# Designing a minibinder against a SnoaL-like domain-containing protein

The target is a SnoaL-like domain-containing protein: MERFWAAAEAREWDAFAATLADDVVYDLPQTRERIRGKERYLRFNQEYPGDWHVRVERIVADAEGRQAAARTGFTVTGEGPKGTGKGPEETGKGPQELDAIHFFTFDAQGLITGVTDFWPESYEPPAGREHLVERY

The starting binder is: SKQEIFDRLFDKLDELARNGEPMSEAIDLFLDFLAEYGSELKGVDPEEFFAAYLERYNEIMREREQ

Folding the sequences together gives this model.
């Protein structure tokens, strides 16, 4: 899992893709969005707008259950994924800090088969990802 | 029992939320429980469990604003 986060932060998309199972499923319950497959999930991350940076703050892993949970902090600047309509009241200070928690499942080879994200404080999905996600 | 673990976690969440503690503390509390009781929660879907946990936190925070 550490390789997943390091690759994402570095924008090392080959290394990022190497952590994923071909049939990986990404789920965002807050917006009821789901992405099926490594290619679409990779493109979703590559096309995600904004200047975001991620720090892994904590990991709780269950190797026998092939699952893990991670707490992360994100620093986002510009007109990124946070939704621009809500930001004006907090403007004038630069980057926005976001807390997130992520849930992972793995196959027997250690590849990621599932990612479920939560952005508990505030989340407004960016436009332009309709070609990658399905709603449920 | 699993129910006793759930009750203890939600009691602590209720206290944390009523004190106005930030979401980051609620997340850390959840992860503390996963780390401590994860093997006893076998068969529980942690993302589903967290969804209910988050809803409870937000419910209490909304009540504080009234």
């Amino acid at each position: 899992m550490e390789r997943f986060w390091a690759a994402a932060e570095a924008r090392e998309w080959d290394a990022f893709a190497a952590t994923l199972a071909d049939d990986v499923v990404y789920d965002l319950p807050q917006t009821r969005e789901r992405i099926r497959g490594k290619e679409r999930y990779l493109r979703f991350n590559q096309e995600y707008p904004g200047d975001w940076h991620v720090r892994v703050e904590r990991i709780v892993a269950d190797a026998e259950g092939r699952q893990a949970a991670a707490r992360t902090g994100f620093t986002v600047t510009g007109e990124g994924p946070k939704g621009t309509g809500k930001g004006p009241e907090e403007t004038g200070k630069g980057p926005q800090e976001l807390d997130a928690i992520h849930f992972f499942t793995f196959d027997a080879q250690g590849l990621i088969t599932g990612v479920t994200d939560f952005w508990p404080e505030s989340y407004e999905p960016p436009a332009g990802r309709e070609h990658l996600v399905e709603r449920y | 029992s699993k129910q006793e673990i759930f009750d203890r976690l939600f009691d602590k969440l209720d206290e944390l939320a009523r004190n106005g503690e930030p979401m980051s503390e609620a997340i850390d509390l959840f992860l503390d429980f996963l780390a401590e009781y994860g093997s006893e929660l076998k068969g529980v879907d942690p993302e589903e469990f967290f969804a209910a946990y988050l809803e409870r936190y937000n419910e209490i925070m909304r009540e504080r604003e009234q």

All structures and binding outcomes here come from computed models of the complex, and none is measured.

## The central aromatic patch and its borders

The first design makes Pro46→Gln/Phe50→Tyr in binder helix 3. Pro46 rests against target Gln67 and Phe103, and Phe50 against target Ile101, Phe103 and Phe118. When you put both into the binder, predicted affinity holds, so the start remains the running best. The new residues keep the same partners, which suggests this hydrophobic patch accepts a tyrosine ring.

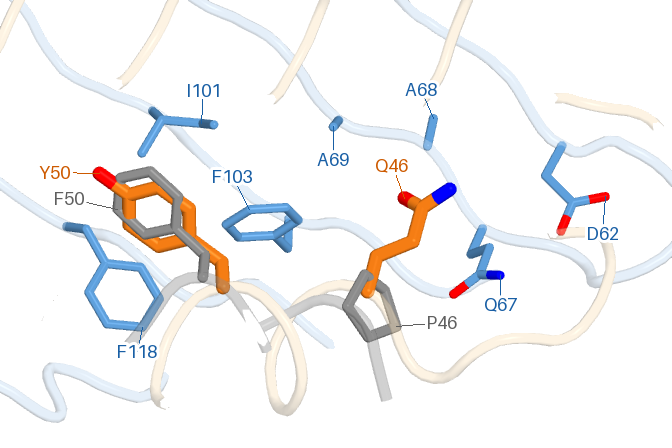
Pro46→Gln/Phe50→Tyr near target Gln67, Ile101, Phe103 and Phe118, with old side chains gray, new ones orange and target residues blue. Dashes in these pictures mark polar contacts in a single prediction; the text follows the consensus of the predictions, so the two can differ.

Asp28→Gln/Asp32→Gln/Phe50→Trp enlarges that ring and neutralizes two helix 2 aspartates, which form salt bridges with target Arg71 and Arg58, respectively. The model says this greatly weakens the interface. It cannot place the binder reliably, so lost charge pairing and crowding at position 50 are only guesses.

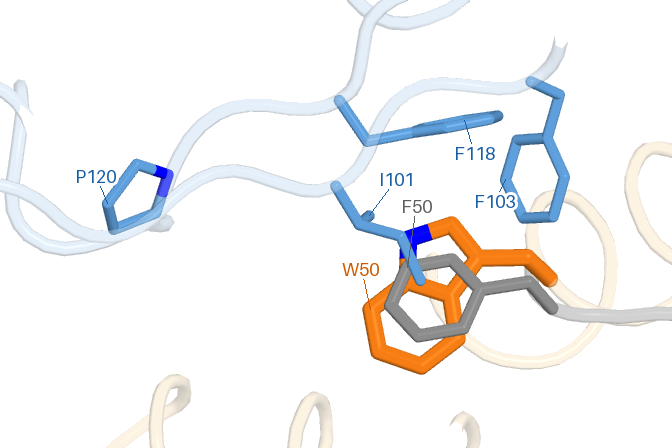
Phe50→Trp beside target Ile101, Phe103, Phe118 and Pro120.

Next is Met23→Tyr/Ala35→Glu/Pro46→Phe. Met23 touches target Pro120 and Glu121, Ala35 target Val60, and Pro46 target Gln67 and Phe103. With the running best as the baseline, the trio raises predicted affinity and is carried forward. Tyr23 hydrogen-bonds to the target's Phe118 backbone and lies against its Trp119 and Pro120. Glu35 pairs with target Arg58, while Phe46 spreads over target Asp62, Gln67, Ala68 and Phe103. Broader coverage and the added charge pair may both help.

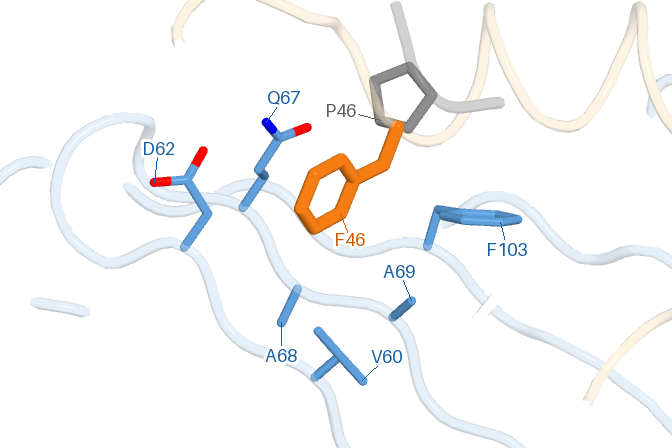
Pro46→Phe beside target Asp62, Gln67, Ala68 and Phe103.

## Helix 2 and the target's arginines

Ile27→Leu/Leu31→Tyr/Asp32→Lys alters the middle of helix 2. Ile27 meets target Arg71, Ala100 and Ile101, Leu31 meets target Arg58, Val60 and Ile101, and Asp32 pairs with that same Arg58. Introduce these and what you get is a decline in predicted binding. Tyr31 gains hydrogen bonds to the target backbone, but Leu27 retains only target Ile101 and the salt bridge at position 32 disappears. Putting lysine near arginine is a plausible cost.

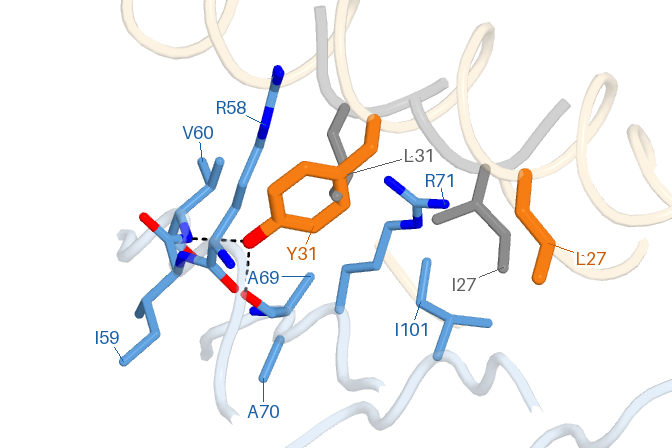
Ile27→Leu/Leu31→Tyr with target Arg58, Val60, Ala69, Arg71 and Ile101.

Tyr23→Gln/Ile27→Pro/Asp28→Leu replaces the ring on target Trp119, the isoleucine on target Ile101 and an aspartate now paired with both target arginines. For this variant, the computed strength of binding shrinks. The binder shifts, Gln23 finds no steady partner, and Pro27 lands on target Phe118 and Pro120. Proline may distort the helix, and leucine cannot replace the salt bridges.

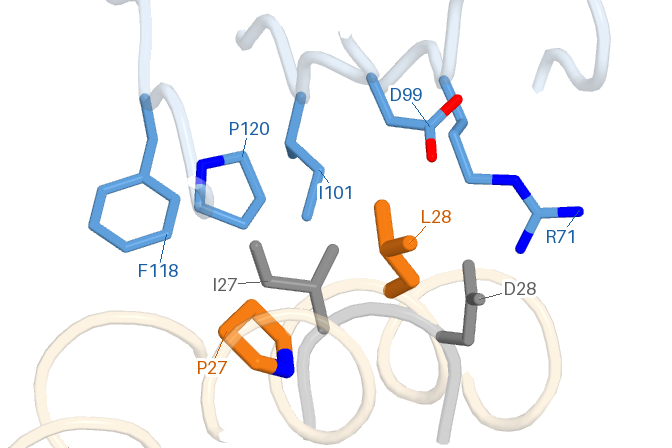
Ile27→Pro/Asp28→Leu near target Arg71, Phe118 and Pro120, with the old binder overlaid on the new pose.

Tyr37→Asn/Glu65→Asn changes one residue each in helices 2 and 3, neither in steady contact with the target. Predicted binding after these substitutions is stronger, and both join the running best. The asparagines make no steady contact either, so the contacts don't explain the gain.

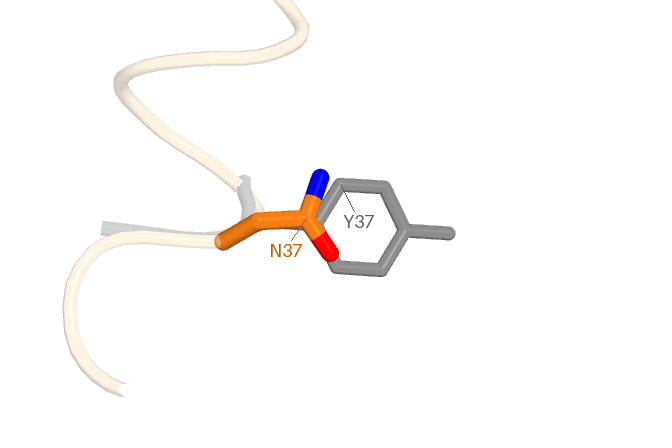
Tyr37→Asn, with no target residue near enough to draw.

In Leu31→Phe/Glu35→Leu/Leu54→Phe, the first two old residues both contact target Arg58 and Val60, while Leu54 on helix 3 touches target Phe118. When you put these into the binder, modelled affinity stays about level, and they are not kept. Phe31 additionally reaches target Ala69, Ala70 and Arg71, Leu35 gives up a salt bridge, and Phe54 moves to target Pro120. Gains and losses may cancel, or that bridge may matter little.

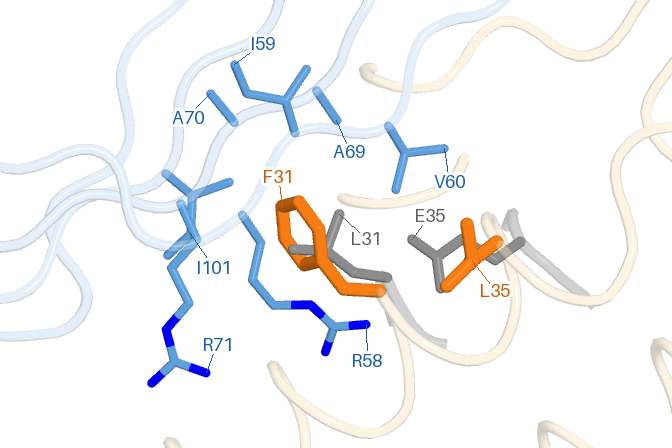
Leu31→Phe/Glu35→Leu with target Arg58, Val60, Ala69 and Arg71.

## Helix 3 and the interface rim

Glu35→Gln/Phe50→Leu changes the glutamate paired with target Arg58 and the ring on target Ile101, Phe103 and Phe118. The model says the pair weakens the interface. Gln35 still hydrogen-bonds to the arginine, but Leu50 and binder Phe30 both lose target Phe103. Since the previous design tolerates an uncharged position 35, the missing ring is the likelier cause.

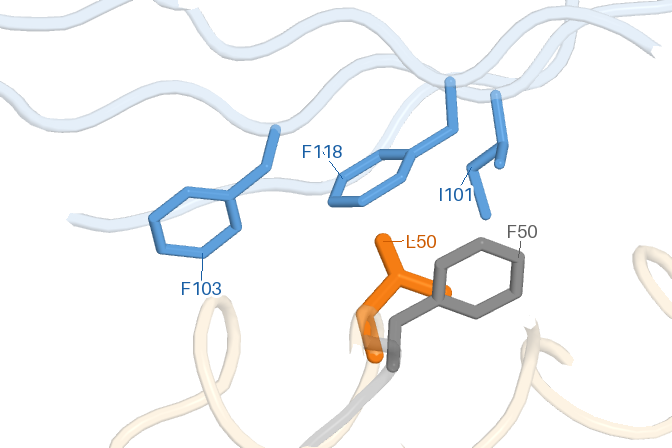
Phe50→Leu with target Ile101, Phe103 and Phe118.

Tyr23→Met/Phe46→Pro/Asn58→His restores two starting residues and changes binder Asn58, which grazes target Glu121. Tyr23 lies along target Phe118 to Pro120, and Phe46 covers target Asp62, Gln67 and Phe103. Against the running best, this lowers predicted affinity. Met23 lacks the tyrosine's hydrogen bond and Pro46 touches only target Phe103. A new bond from His58 to the target's Pro120 backbone apparently cannot make up for the two rings.

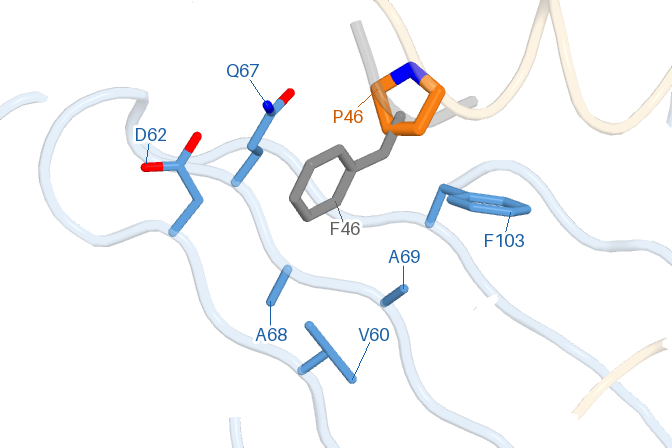
Phe46→Pro beside target Asp62, Gln67 and Phe103.

Glu36→Arg/Asp45→Ser involves a helix 2 residue with no steady partner and a loop residue that brushes target Gln67. Introduce them and you get no real shift in computed binding, so the running best stands. Both positions remain peripheral, which probably explains the tolerance.

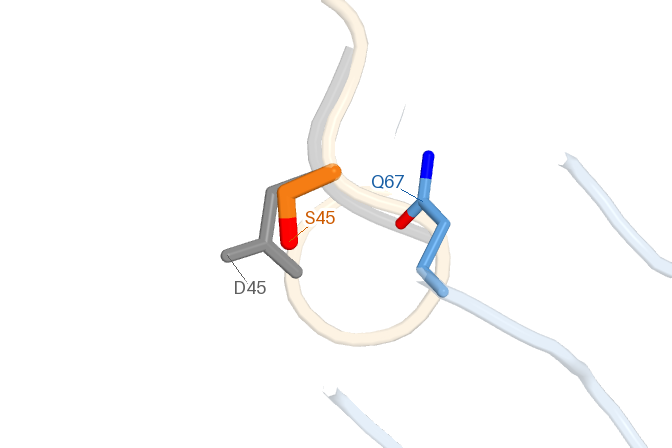
Asp45→Ser near target Gln67.

Asp45→Ser/Ala52→Gly/Asn58→Gln combines that loop substitution with two in helix 3, where Ala52 has no steady target contact and Asn58 just reaches target Glu121. For this variant, the predicted strength of binding grows, and all three are carried forward. The new residues engage the target no more than the old ones, leaving the gain unexplained.

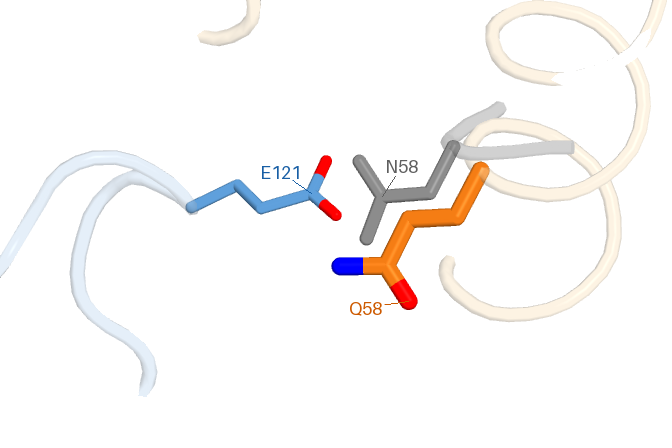
Binder Asn58→Gln near target Glu121.

## Around target Phe118 and the adjoining loop

Phe30→Ile/Phe50→Trp/Ala51→Tyr changes two binder rings that share target Phe103, plus an alanine skimming target Phe118. Modelled binding afterward is much weaker. Trp50 keeps the old partners and Tyr51 reaches target Pro29, but Ile30 has no steady contact and binder Tyr23 loses its backbone bond. Extra bulk on helix 3 may unseat helix 2, or the Phe30 ring may simply be missed.

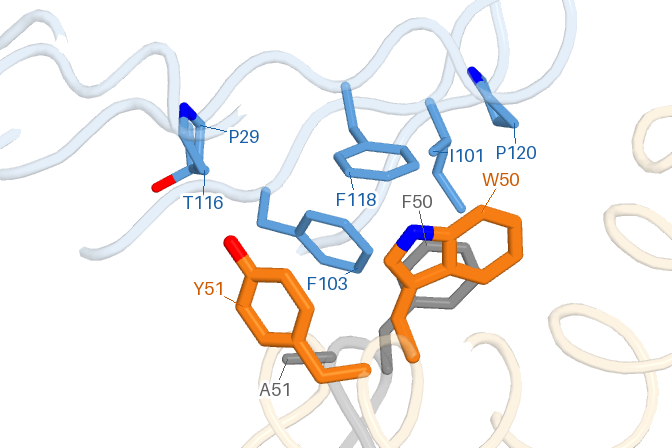
Phe50→Trp/Ala51→Tyr with target Pro29, Ile101, Phe103 and Phe118.

Tyr23→Met/Leu34→Val/Phe50→Asp replaces the tyrosine on the target's Trp119 loop, a leucine on target Val60 and the central ring. When you put these into the binder, predicted affinity falls sharply. Val34 keeps its partner, but Met23 retains only target Pro120 and Asp50 only target Phe103. Burying a carboxylate against a hydrophobic patch is probably expensive.

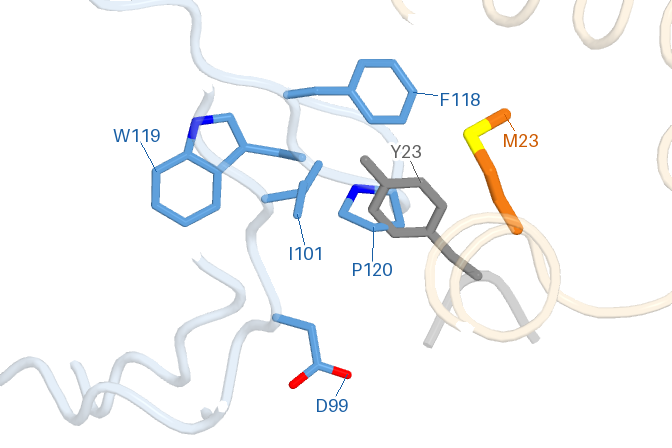
Tyr23→Met with target Phe118, Trp119 and Pro120.

In Ser24→Trp/Asp28→Gln/Phe50→Ile, Ser24 starts against target Arg71 and Asp99, Asp28 bridges both target arginines, and Phe50 covers the central patch. The model says the interface weakens greatly. Trp24 gains contacts, including a hydrogen bond to target Asp99, but Gln28 has only a hydrogen bond to target Arg71 and Ile50 loses target Ile101. The added surface seems a poor trade for the charge and the ring.

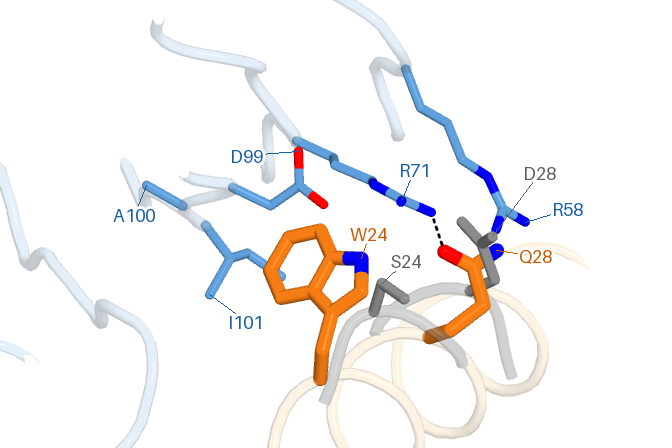
Ser24→Trp/Asp28→Gln with target Arg58, Arg71, Asp99 and Ile101.

Ile5→Ala/Leu9→Asn/Tyr23→Phe changes two helix 1 residues without steady target contacts and the tyrosine bonded to the target's Phe118 backbone. Relative to the running best, it lowers predicted affinity by a wide margin. Phe23 touches only target Pro120. The missing hydroxyl could matter, as could the loss of hydrophobic residues that may support the binder's fold.

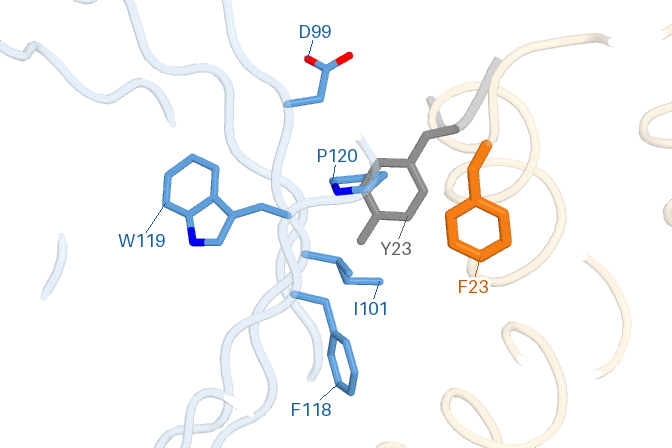
Tyr23→Phe with target Phe118, Trp119 and Pro120.

Tyr23→Phe/Glu55→Ala removes the same hydroxyl, now alongside a helix 3 glutamate with no steady target partner. Introduce this pair and computed binding hardly shifts, so the running best stays. Phe23 lies against target Phe118, Trp119 and Pro120. The ring appears sufficient, which points to the helix 1 substitutions as the previous design's main problem.

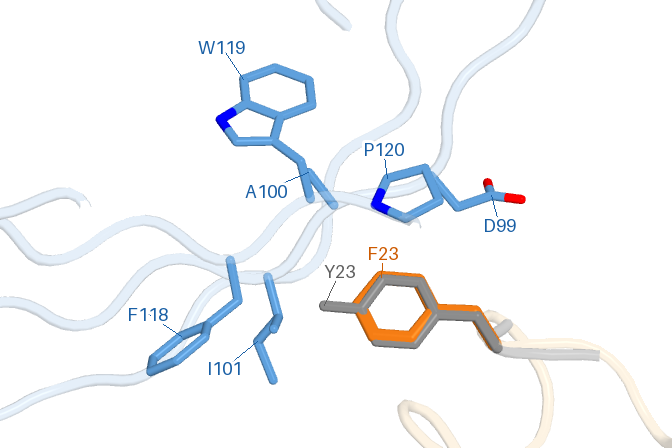
Tyr23→Phe among target Asp99, Ile101, Phe118, Trp119 and Pro120.

## Helix 2 over target Val60 and Phe103

Leu34→Phe/Gln58→Leu changes the leucine on target Val60 and the binder glutamine grazing target Glu121. For this variant, the predicted strength of binding shrinks greatly. Neither new residue holds a steady contact, and binder Asp28 loses its backbone hydrogen bond to target Arg58. A rigid ring may not fit the space that leucine fills.

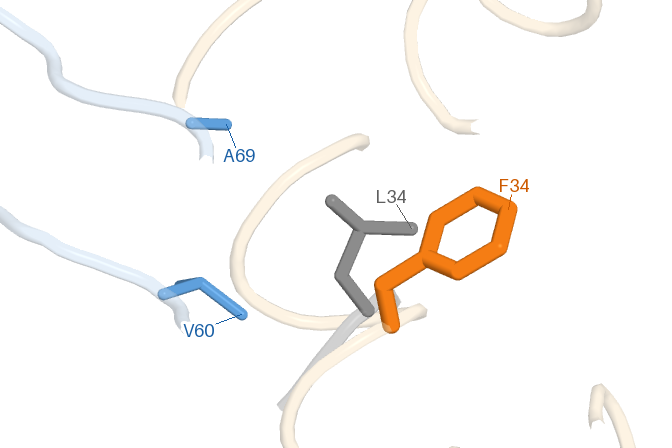
Leu34→Phe near target Val60 and Ala69.

Asp32→Asn/Leu34→Lys/Ala51→Gly alters a salt bridge to target Arg58, the contact with target Val60 and a glancing touch on target Phe118. Expected binding after these substitutions is far weaker. Asn32 keeps a hydrogen bond to the arginine and Lys34 still meets the valine, but binder Tyr23 and Val44 lose hydrogen bonds to the target. Lost charge pairing, lysine on a nonpolar surface and a helix-loosening glycine could each contribute.

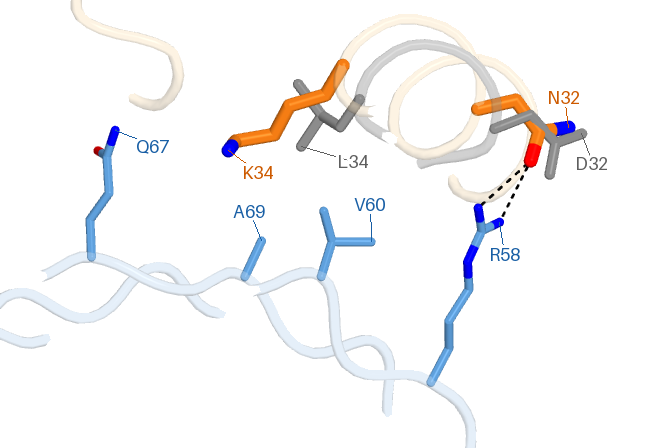
Asp32→Asn/Leu34→Lys with target Arg58, Val60, Gln67 and Ala69.

Phe30→Leu/Gln58→Met replaces a ring on target Phe103 and the glutamine near target Glu121. When you put both into the binder, modelled affinity drops steeply. Leu30 has no steady contact, and Met58 reaches target Phe118 while binder Phe50 loses it. As in the Ile30 design, binder Tyr23 loses its backbone bond and Leu34 leaves target Val60, suggesting that Phe30 helps seat the whole helix.

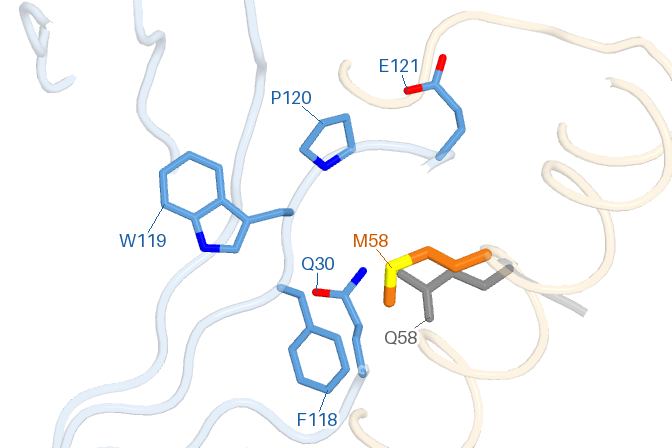
Binder Gln58→Met near target Phe118, Pro120 and Glu121, with the old binder overlaid on the new pose.

## The whole interface

The overall best is the design that adds Asp45→Ser/Ala52→Gly/Asn58→Gln to Met23→Tyr/Ala35→Glu/Pro46→Phe and Tyr37→Asn/Glu65→Asn. Its interface is modelled with confidence, and it is predicted to bind far better than the start.

Its sequence is: SKQEIFDRLFDKLDELARNGEPYSEAIDLFLDFLEENGSELKGVSFEEFFAGYLERYQEIMRERNQ

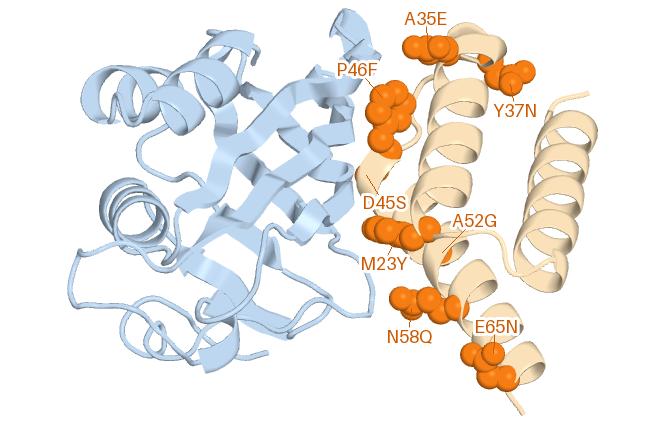
The final complex, with the target pale blue, the binder pale orange and side chains that differ from the start as orange spheres.

The predictions favor a hydrophobic center bordered by acids and aromatic rings, though substitutions always come in groups here, so individual roles are inferred. Keep binder Phe30 on target Phe103, and phenylalanine or possibly tyrosine at binder position 50 over target Ile101, Phe103 and Phe118. Binder Ile27, Leu31 and Leu34 supply the nonpolar cover for target Ile101 and Val60, with phenylalanine apparently tolerated at 31.

Target Arg58 and Arg71 are best met by binder Asp28 and Asp32, while the charge at binder position 35 looks more negotiable. At the edges, the models prefer tyrosine or phenylalanine at binder position 23 against target Trp119 and Pro120, and binder Phe46 against target Gln67 and Phe103.

The predictions argue against tryptophan, aliphatic or acidic residues at binder position 50, aliphatic replacements at 30, a ring or positive charge at 34, proline within helix 2, and losing either aspartate. They also favor preserving the hydrophobic Ile5 and Leu9 in binder helix 1, even though neither steadily touches the target.